A phenylalanine juts from a helix in the middle of this binding site, its ring within reach of both the tail and the helices of a 90-residue minibinder. It belongs to the target, a spermidine acetyltransferase from Pontibacillus.

Target sequence: MTSIKLVPVTKSNWLKCVKLNVKEDQKPFIASNLFSIAEYQFFDHMRMRAIYYGKEMIGFAMYGLDEDEGGLWIYRFMIDENYQDRGLGRESFQCVMDDVKDWARRLNKQHVTISYAPENDRGKAFYQQLGFETTGDVIEGEEVARYPLFRN

Starting binder sequence: RAKSDAQKLKLLRRLVYRAIDLAKDDDEESLESLLELVEHFAEEVPGDPDLAGIARRVYRIPAEYPDAEAELEDIAAEVDELFEEREAAQ

The two are predicted to dock like this:
């Protein structure tokens, strides 16, 4: 059975992450993987993951503690254009959410936060369908949304 | 959002200063990894001759090069000048 796995981004695979591309019309809405990997050098408490479908690298994610707010954020999530529209994005995001839940339990955090450009209709719909709800806040021109990790 | 050229230049500046710190600490393995990243990152802005020039200079600095710190300090001065020029031009 082919499964989705998260693999740490390392010296041995980071250039392969750089070669992943979203669809052309999605490029305005996300930083390049190269920018994210470069930026990662300056973050504490951050995770950077290559997303695999079987033996194929299909995506990239970066998530961790926001130094200003103190909560868990998913800063980057992308699936290569050749693997989109196959249900793999939803499965991959669930793997990220599972890792975030494990981390949140250890840190006693109750939600995870994302943001997206208001004009990114596809991204907004994706996150809303997964259960993220807008907070009404806007940060640096992006709408902020949250997902409660533990429902009680 | 995609990052602007100004945001990329700002991050390049931070990367070069981090590389200088690694060279000063004689952390050769970390420096080697960071220099590879800096080279690729400087080339991310296609058609910018100033950044392409910086990428070429970084490419020529292997981590074990005895003058790596001095070369990186010269590169940092050039990046600082570009940063100030583009801030002034707004």
């Amino acid at each position: 059975m082919t499964s989705i796995k998260l693999v740490p981004v390392t010296k041995s695979n980071w250039l392969k992450c750089v070669k992943l591309n979203v669809k052309e019309d999605q490029k305005p809405f996300i930083a390049s993987n190269l920018f994210s990997i470069a930026e990662y050098q300056f973050f504490d408490h951050m995770r950077m993951r290559a997303i695999y479908y079987g033996k194929e690298m299909i995506g990239f994610a970066m998530y961790g503690l926001d130094e200003d707010e103190g909560g868990l954020w998913i800063y980057r999530f992308m699936i290569d254009e050749n693997y989109q529209d196959r249900g793999l994005g939803r499965e991959s995001f669930q793997c990220v959410m599972d890792d975030v839940k494990d981390w949140a339990r250890r840190l006693n955090k109750q939600h995870v936060t994302i943001s997206y450009a208001p004009e990114n209709d596809r991204g907004k719909a994706f996150y809303q369908q997964l259960g993220f709800e807008t907070t009404g806040d806007v940060i640096e021109g992006e709408e902020v949304a949250r997902y409660p990790l533990f429902r009680n | 959002r995609a990052k602007s050229d100004a945001q990329k230049l700002k991050l390049l500046r931070r990367l070069v200063y981090r590389a200088i710190d690694l060279a000063k600490d004689d952390d050769e393995e970390s420096l080697e990894s960071l220099l590879e990243l800096v080279e690729h990152f400087a080339e991310e802005v296609p058609g910018d001759p100033d950044l392409a020039g910086i990428a070429r200079r970084v490419y020529r600095i292997p981590a074990e090069y005895p003058d790596a710190e001095a070369e990186l300090e010269d590169i940092a001065a050039e990046v600082d000048e570009l940063f100030e020029e583009r801030e002034a031009a707004q």

That residue is Phe35, which forms a largely hydrophobic patch with the target's Leu34, Ala38 and Phe42. The binder lays its first two helices across the patch, while its N-terminal tail runs along the target's Pro28 to Ala31. Each candidate below makes one replacement in the running best, which at first is the starting design. All structures and binding effects here are computed estimates that experiments would have to confirm.

## Candidate 1: K3P

The binder's Lys3, in the tail, rests against the target's Ala31 and Phe35, close to the like charge of target Arg76. Is the K3P version a better binder than the running best?

Result: No, they are predicted to be on par. Proline keeps the packing and removes the charge, but binder Arg1 loses its backbone hydrogen bond with target Ala31. The gain and loss may cancel, and the starting design stays.

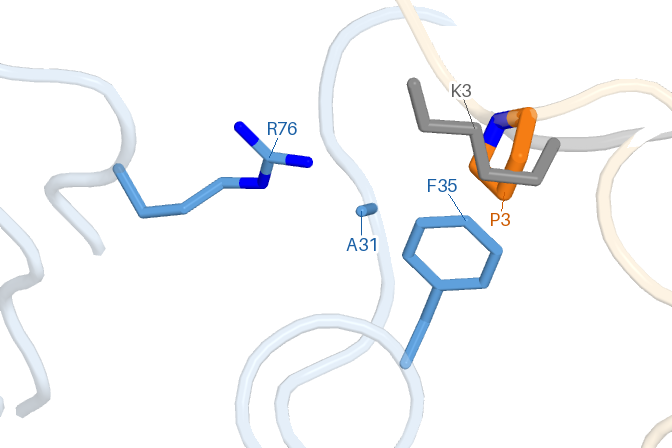
K3P beside target Ala31, Phe35 and Arg76, with the old side chain in gray, the new one in orange and target residues in blue. Here and below, any dashes link polar atoms that lie close in one sampled model; a bond that most other predictions lack is treated as absent in the text.

## Candidate 2: L11F

On the binder's first helix, Leu11 nestles among the target's Phe35, Ala38, Glu39 and Phe42. In which direction does L11F shift affinity?

Result: Downward; predicted affinity drops sharply. Phenylalanine reaches the same residues, but binder Lys8 loses touch with target Phe35, and binder Phe41 with target Leu34. The larger ring probably props the surfaces apart, so leucine stays.

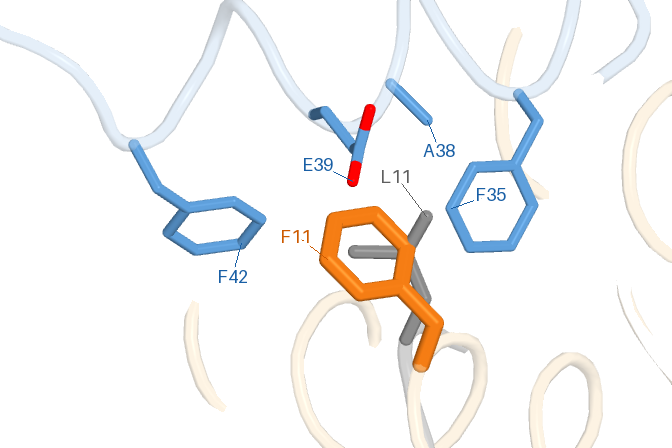
L11F among target Phe35, Ala38, Glu39 and Phe42.

## Candidate 3: I20V

The binder's Ile20, further along the first helix, has no lasting contact with the target. Could I20V weaken the interaction?

Result: Unlikely; it is predicted to strengthen it. Valine, smaller by one carbon, also stays clear of the target, so the contacts do not explain the gain. I20V joins the running best.

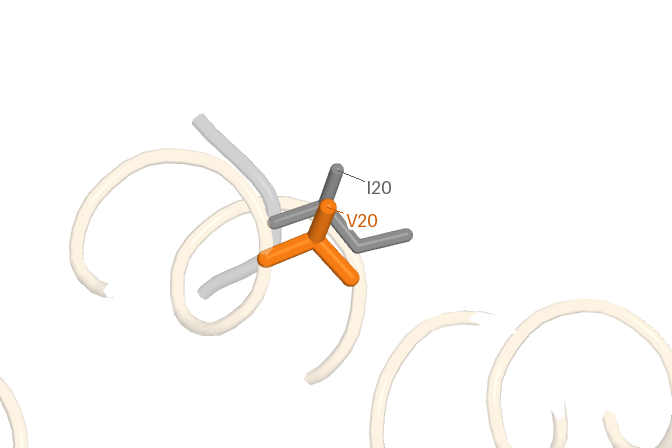
I20V, with no target residue near enough to draw.

## Candidate 4: D50Q

Asp50 sits on the binder's third helix, off the interface. Does D50Q give the target a stronger partner than the running best?

Result: No, the prediction is for an equivalent one. Glutamine does not engage the target either, and the lost negative charge seems to matter little. The replacement is not kept.

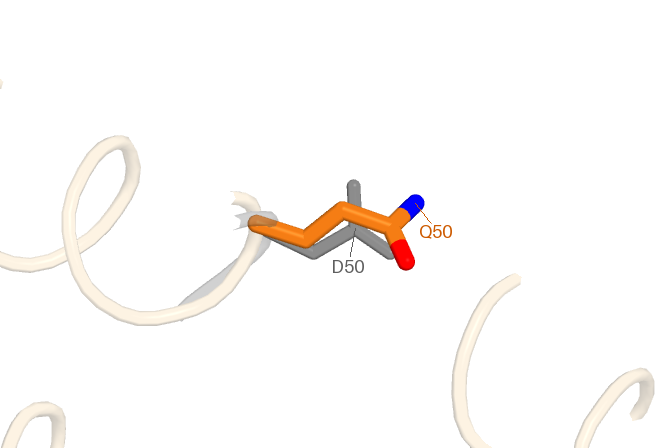
D50Q, with no target residue in drawing range.

## Candidate 5: K3P

K3P comes up again, now in the design carrying I20V. Binder Lys3 still touches the target's Ala31 and Phe35, near its Arg76. Is the proline version the better binder in this setting?

Result: No, the two are computed to be on par. Once more the packing survives, while the like-charge pairing and the backbone bond from binder Arg1 to target Ala31 both disappear. The apparent trade is unaffected by I20V, and lysine stays.

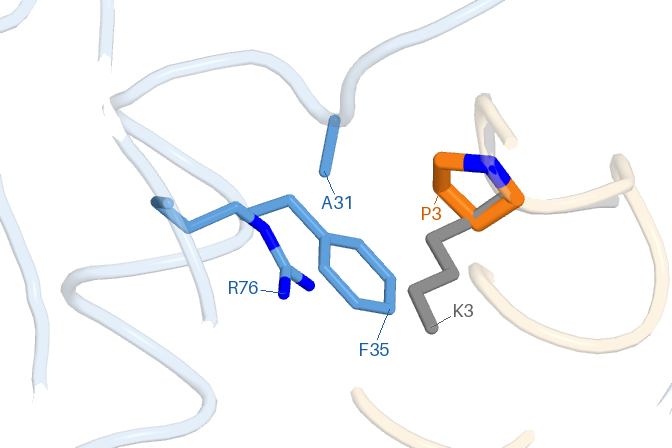
K3P with target Ala31, Phe35 and Arg76.

## Candidate 6: L15E

The binder's Leu15, one helical turn past its Leu11, lies against the target's Ala38 and Phe42. Which way does L15E move affinity?

Result: Downward; a large drop is predicted. Glutamate still touches both residues, and both it and binder Arg18 gain hydrogen bonds to target Gln41, which loses its packing against binder Leu37. The new bonds probably cannot repay the cost of stripping water from a carboxylate and setting it against a hydrophobic surface. Leucine is retained.

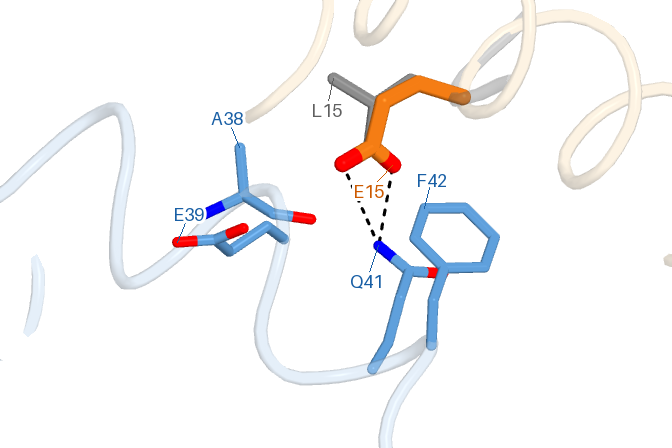
L15E near target Ala38, Glu39, Gln41 and Phe42.

## Candidate 7: L34Q

The binder's own Leu34, on its second helix, has no consistent partner on the target. Could L34Q weaken the interaction?

Result: Unlikely; modelled binding stays similar. The new glutamine and binder Arg18 each gain a hydrogen bond to target Gln41, while binder Leu37 slips away from it. Hydrogen bonds at an exposed edge often just replace bonds to water, which may be why nothing is gained. The running best is unchanged.

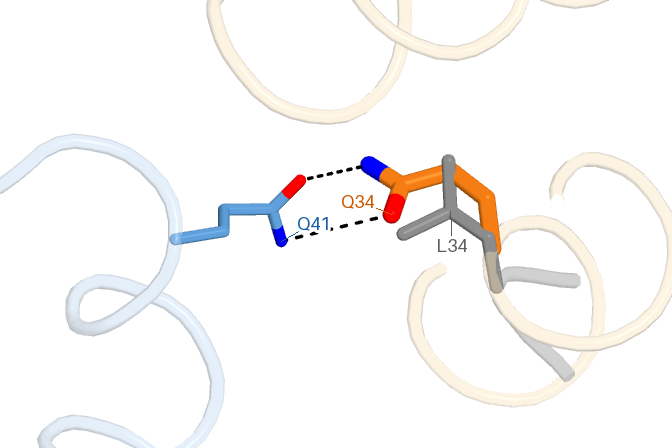
L34Q alongside target Gln41.

## Candidate 8: F83V

Phe83 belongs to the binder's fourth helix, away from the target. Would F83V make the binder a stronger partner?

Result: No, an equivalent one is expected. Valine is also out of reach of the target, and losing the ring apparently leaves the binding face undisturbed. The replacement is set aside.

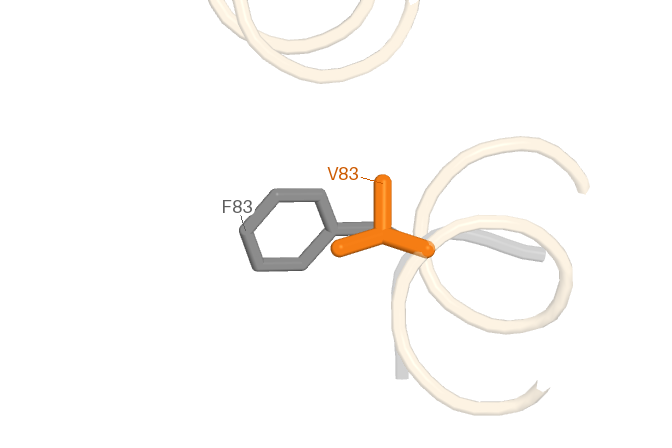
F83V, with no target residue close enough to show.

## Candidate 9: L11R

L11R returns to binder Leu11, surrounded by the target's Phe35, Ala38, Glu39 and Phe42. Is this version a better binder than the running best?

Result: No, it is predicted to be a far poorer one. The variant cannot be placed reliably on the target, so its contacts are unknown. A long, charged side chain probably fits badly in this mostly hydrophobic spot, even with target Glu39 nearby. Leucine stays.

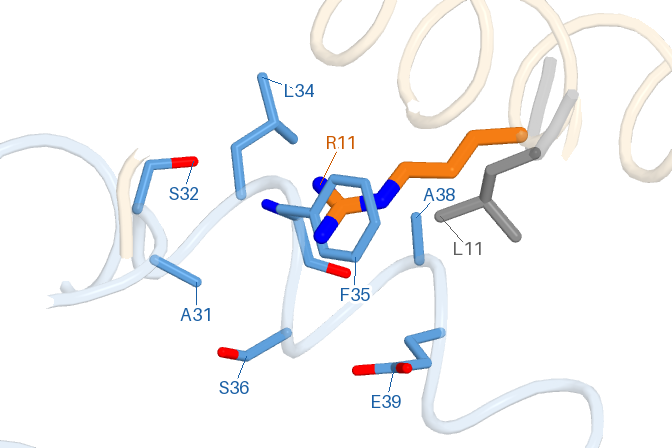
L11R laid onto the earlier design's pose, with target residues including Leu34, Phe35, Ala38 and Glu39.

## Candidate 10: P46A

The binder's Pro46 lies in the loop after its second helix and makes no sustained contact with the target. In which direction does P46A shift affinity?

Result: Upward; predicted affinity rises, and P46A joins I20V in the running best. Alanine stays off the target too, but contacts shift elsewhere. Binder Arg18 gains a hydrogen bond and packing with target Gln41, and binder Glu29 forms a salt bridge with target Lys11. Meanwhile binder Leu37 leaves target Trp14 and Gln41, and binder Phe41 leaves target Phe35. Removing the rigid proline may let the helices settle differently on the site.

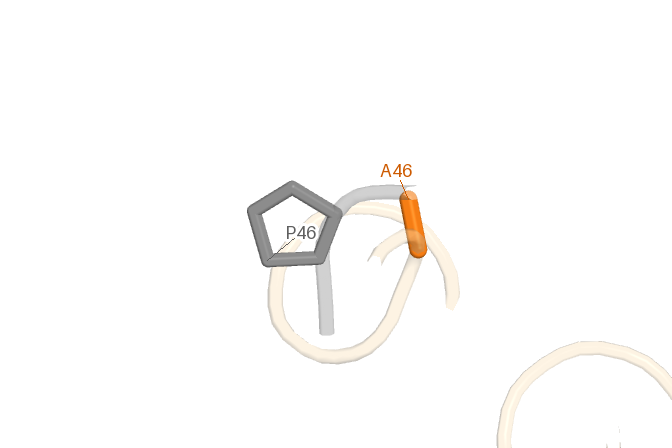
P46A, with no target residue near enough to appear.

## Candidate 11: A2I

In the binder's tail, Ala2 leans on target Pro28 and shares a backbone hydrogen bond with it. Could A2I weaken the interaction?

Result: Yes, it is predicted to weaken it. Isoleucine preserves the bond and the packing, so the contacts offer no explanation. Its extra bulk may be awkward where the two backbones run close together. Alanine is retained.

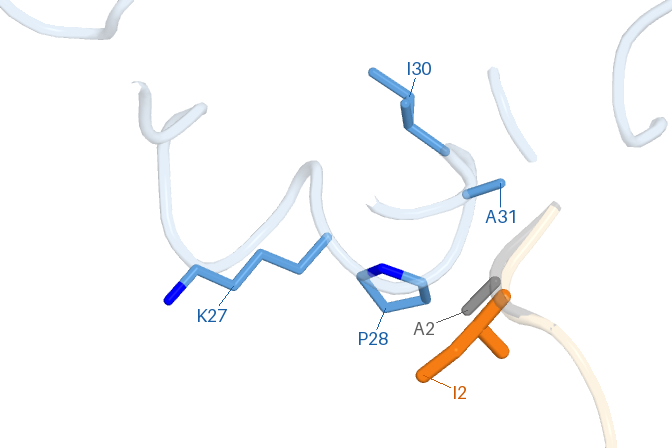
A2I near target Lys27, Pro28, Ile30 and Ala31.

## Candidate 12: Y17H

Although it sits on the binder's first helix, Tyr17 does not regularly touch the target. Does Y17H give the target a stronger partner?

Result: No, the modelled partner is equivalent. Histidine finds no contact either, suggesting that neither ring contributes much to the interface. Tyrosine stays.

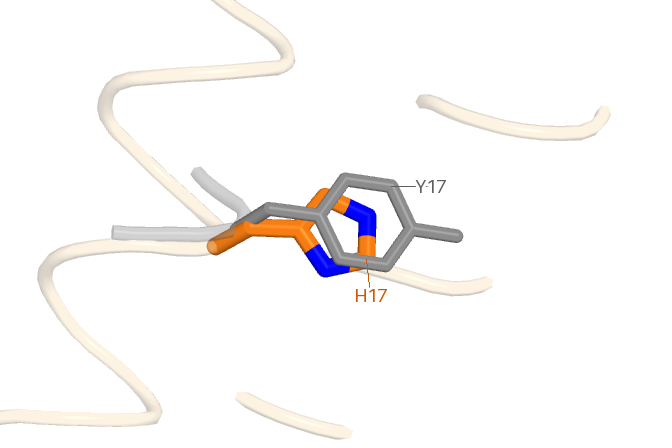
Y17H, with no target residue within drawing distance.

## Candidate 13: R14K

The binder's Arg14, on the first helix, lies against target Phe42. Is the R14K version a better binder than the running best?

Result: No, they are predicted to be level. Lysine rests on the same ring, and its similarly long, positively charged side chain probably does the same job. The running best keeps arginine.

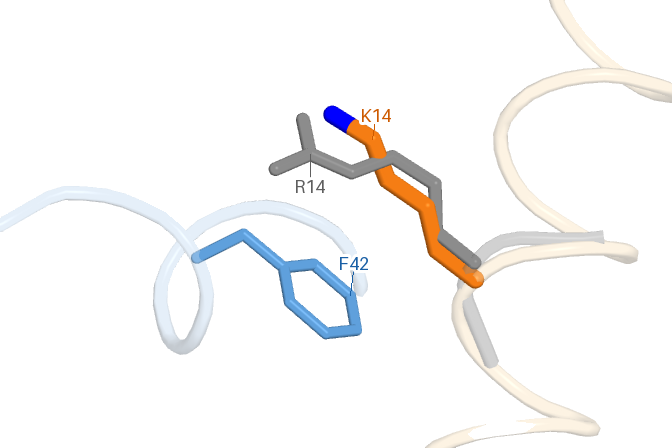
R14K beside target Phe42.

## Candidate 14: A46R

The binder's recently introduced Ala46 sits in its loop, clear of the target. Which way does A46R move affinity?

Result: Neither way; predicted affinity is about the same. Arginine adds no lasting contact. That such different side chains perform alike suggests the earlier gain came from losing proline more than from adding alanine. Ala46 is carried forward.

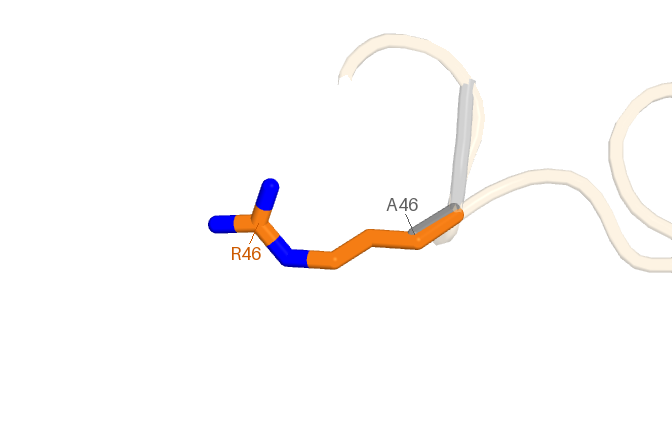
A46R, with no target residue close enough to draw.

## Candidate 15: K3D

K3D reverses the charge of binder Lys3, which touches the target's Ala31 and Phe35 near its positively charged Arg76. Could this weaken the interaction?

Result: Yes, weaker binding is predicted. Aspartate keeps the packing but forms no salt bridge with target Arg76, and the tail rearranges. Binder Arg1 trades its backbone hydrogen bonds with target Phe29 and Glu142 for bonds with target Tyr75, Arg76 and Ser115, while binder Ala2 loses its bond to target Pro28.

Since proline removed the positive charge without a net penalty, the likelier problem is that aspartate draws the tail into a poorer position. Lysine stays.

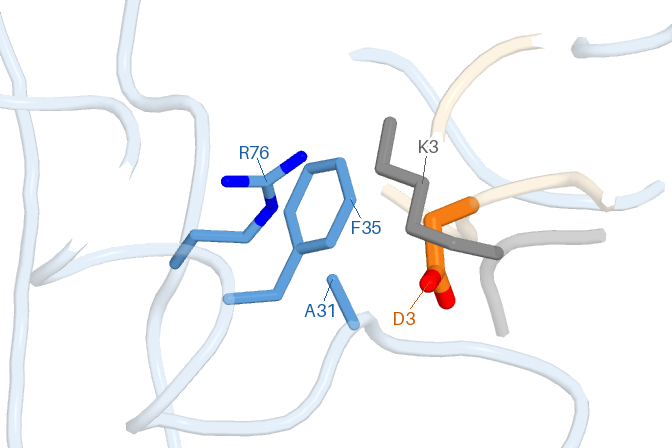
K3D with target Ala31, Phe35 and Arg76.

## Candidate 16: R1Q

At the tip of the binder's tail, Arg1 makes backbone hydrogen bonds with the target's Phe29, Ala31 and Glu142, and presses against its Ala117 and Glu142. Would R1Q give the target a stronger partner?

Result: No, an equivalent one is predicted. Glutamine keeps these contacts and adds hydrogen bonds to the backbone of target Glu140 and Gly141. The position probably holds on mainly through its own backbone, which either residue can supply. Arginine is retained.

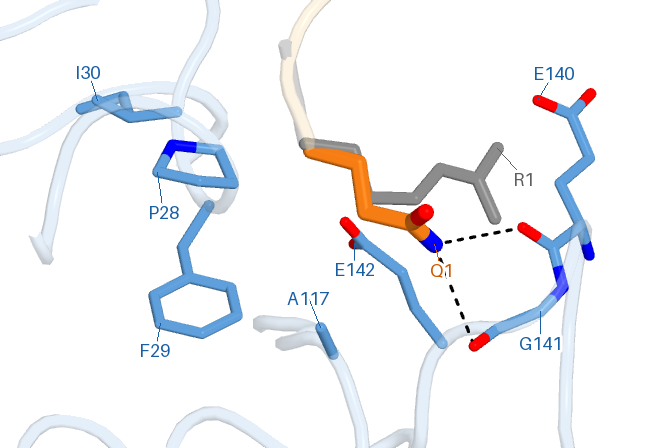
R1Q among target residues including Phe29, Ala117, Glu140, Gly141 and Glu142.

## Candidate 17: A2Y

A2Y puts an aromatic ring in place of binder Ala2, which meets target Pro28 through packing and a backbone hydrogen bond. Is this version the better binder?

Result: No, it is predicted to be poorer. Tyrosine keeps both interactions, but neighboring binder Arg1 loses its backbone hydrogen bond to target Glu142. Together with A2I, this suggests that a bulky side chain sits badly here. Alanine stays.

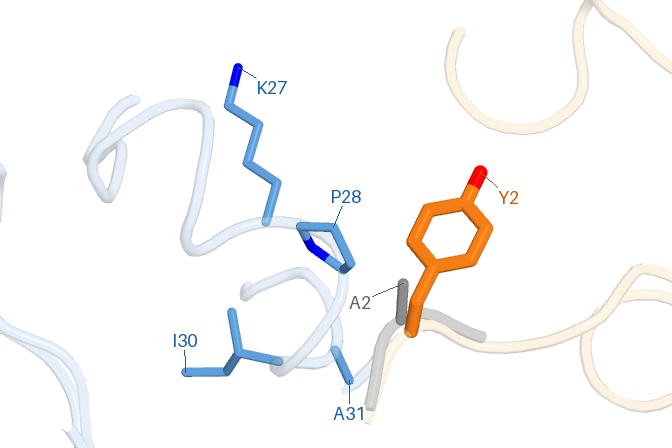
A2Y near target Lys27, Pro28, Ile30 and Ala31.

## The overall best

The best design is candidate 10, which carries I20V and P46A and is predicted to bind better than the starting design.

Final binder sequence: RAKSDAQKLKLLRRLVYRAVDLAKDDDEESLESLLELVEHFAEEVAGDPDLAGIARRVYRIPAEYPDAEAELEDIAAEVDELFEEREAAQ

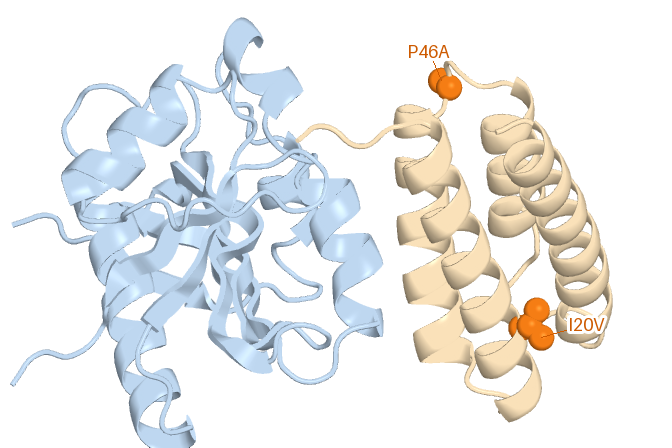
The whole final complex, with the target in pale blue, the binder in pale orange and the side chains changed by I20V and P46A as orange spheres.

## What this target wants

The predictions favor medium-sized hydrophobic side chains against the target's Phe35, Ala38 and Phe42, supplied by binder Leu11 and Leu15. An aromatic ring or a positive charge at position 11, or a negative charge at 15, brings a large predicted loss. Beside them, either arginine or lysine at binder position 14 can cover target Phe42.

In the tail, the predictions favor keeping the binder's backbone paired with target Pro28 and Phe29. Binder position 1 accepts arginine or glutamine, and position 2 prefers small alanine to isoleucine or tyrosine. Position 3 takes lysine or proline, but aspartate is best avoided despite the nearby target Arg76.

Elsewhere in the modelled interface, binder Arg18 hydrogen-bonds to target Gln41, binder Glu29 and Ser33 engage target Lys11, and binder Glu44 bonds to target Ser32. Binder Lys8, Glu36, Leu37 and His40 add packing. None of these was replaced, so their side-chain preferences remain untested.

Extra hydrogen bonds alone are no sure route to better predicted binding, as L34Q and R1Q show. The predictions instead favor preserving the central leucines and the tail's backbone pairing, supported by two binder positions outside the interface: valine at 20, and alanine or arginine in place of proline at 46.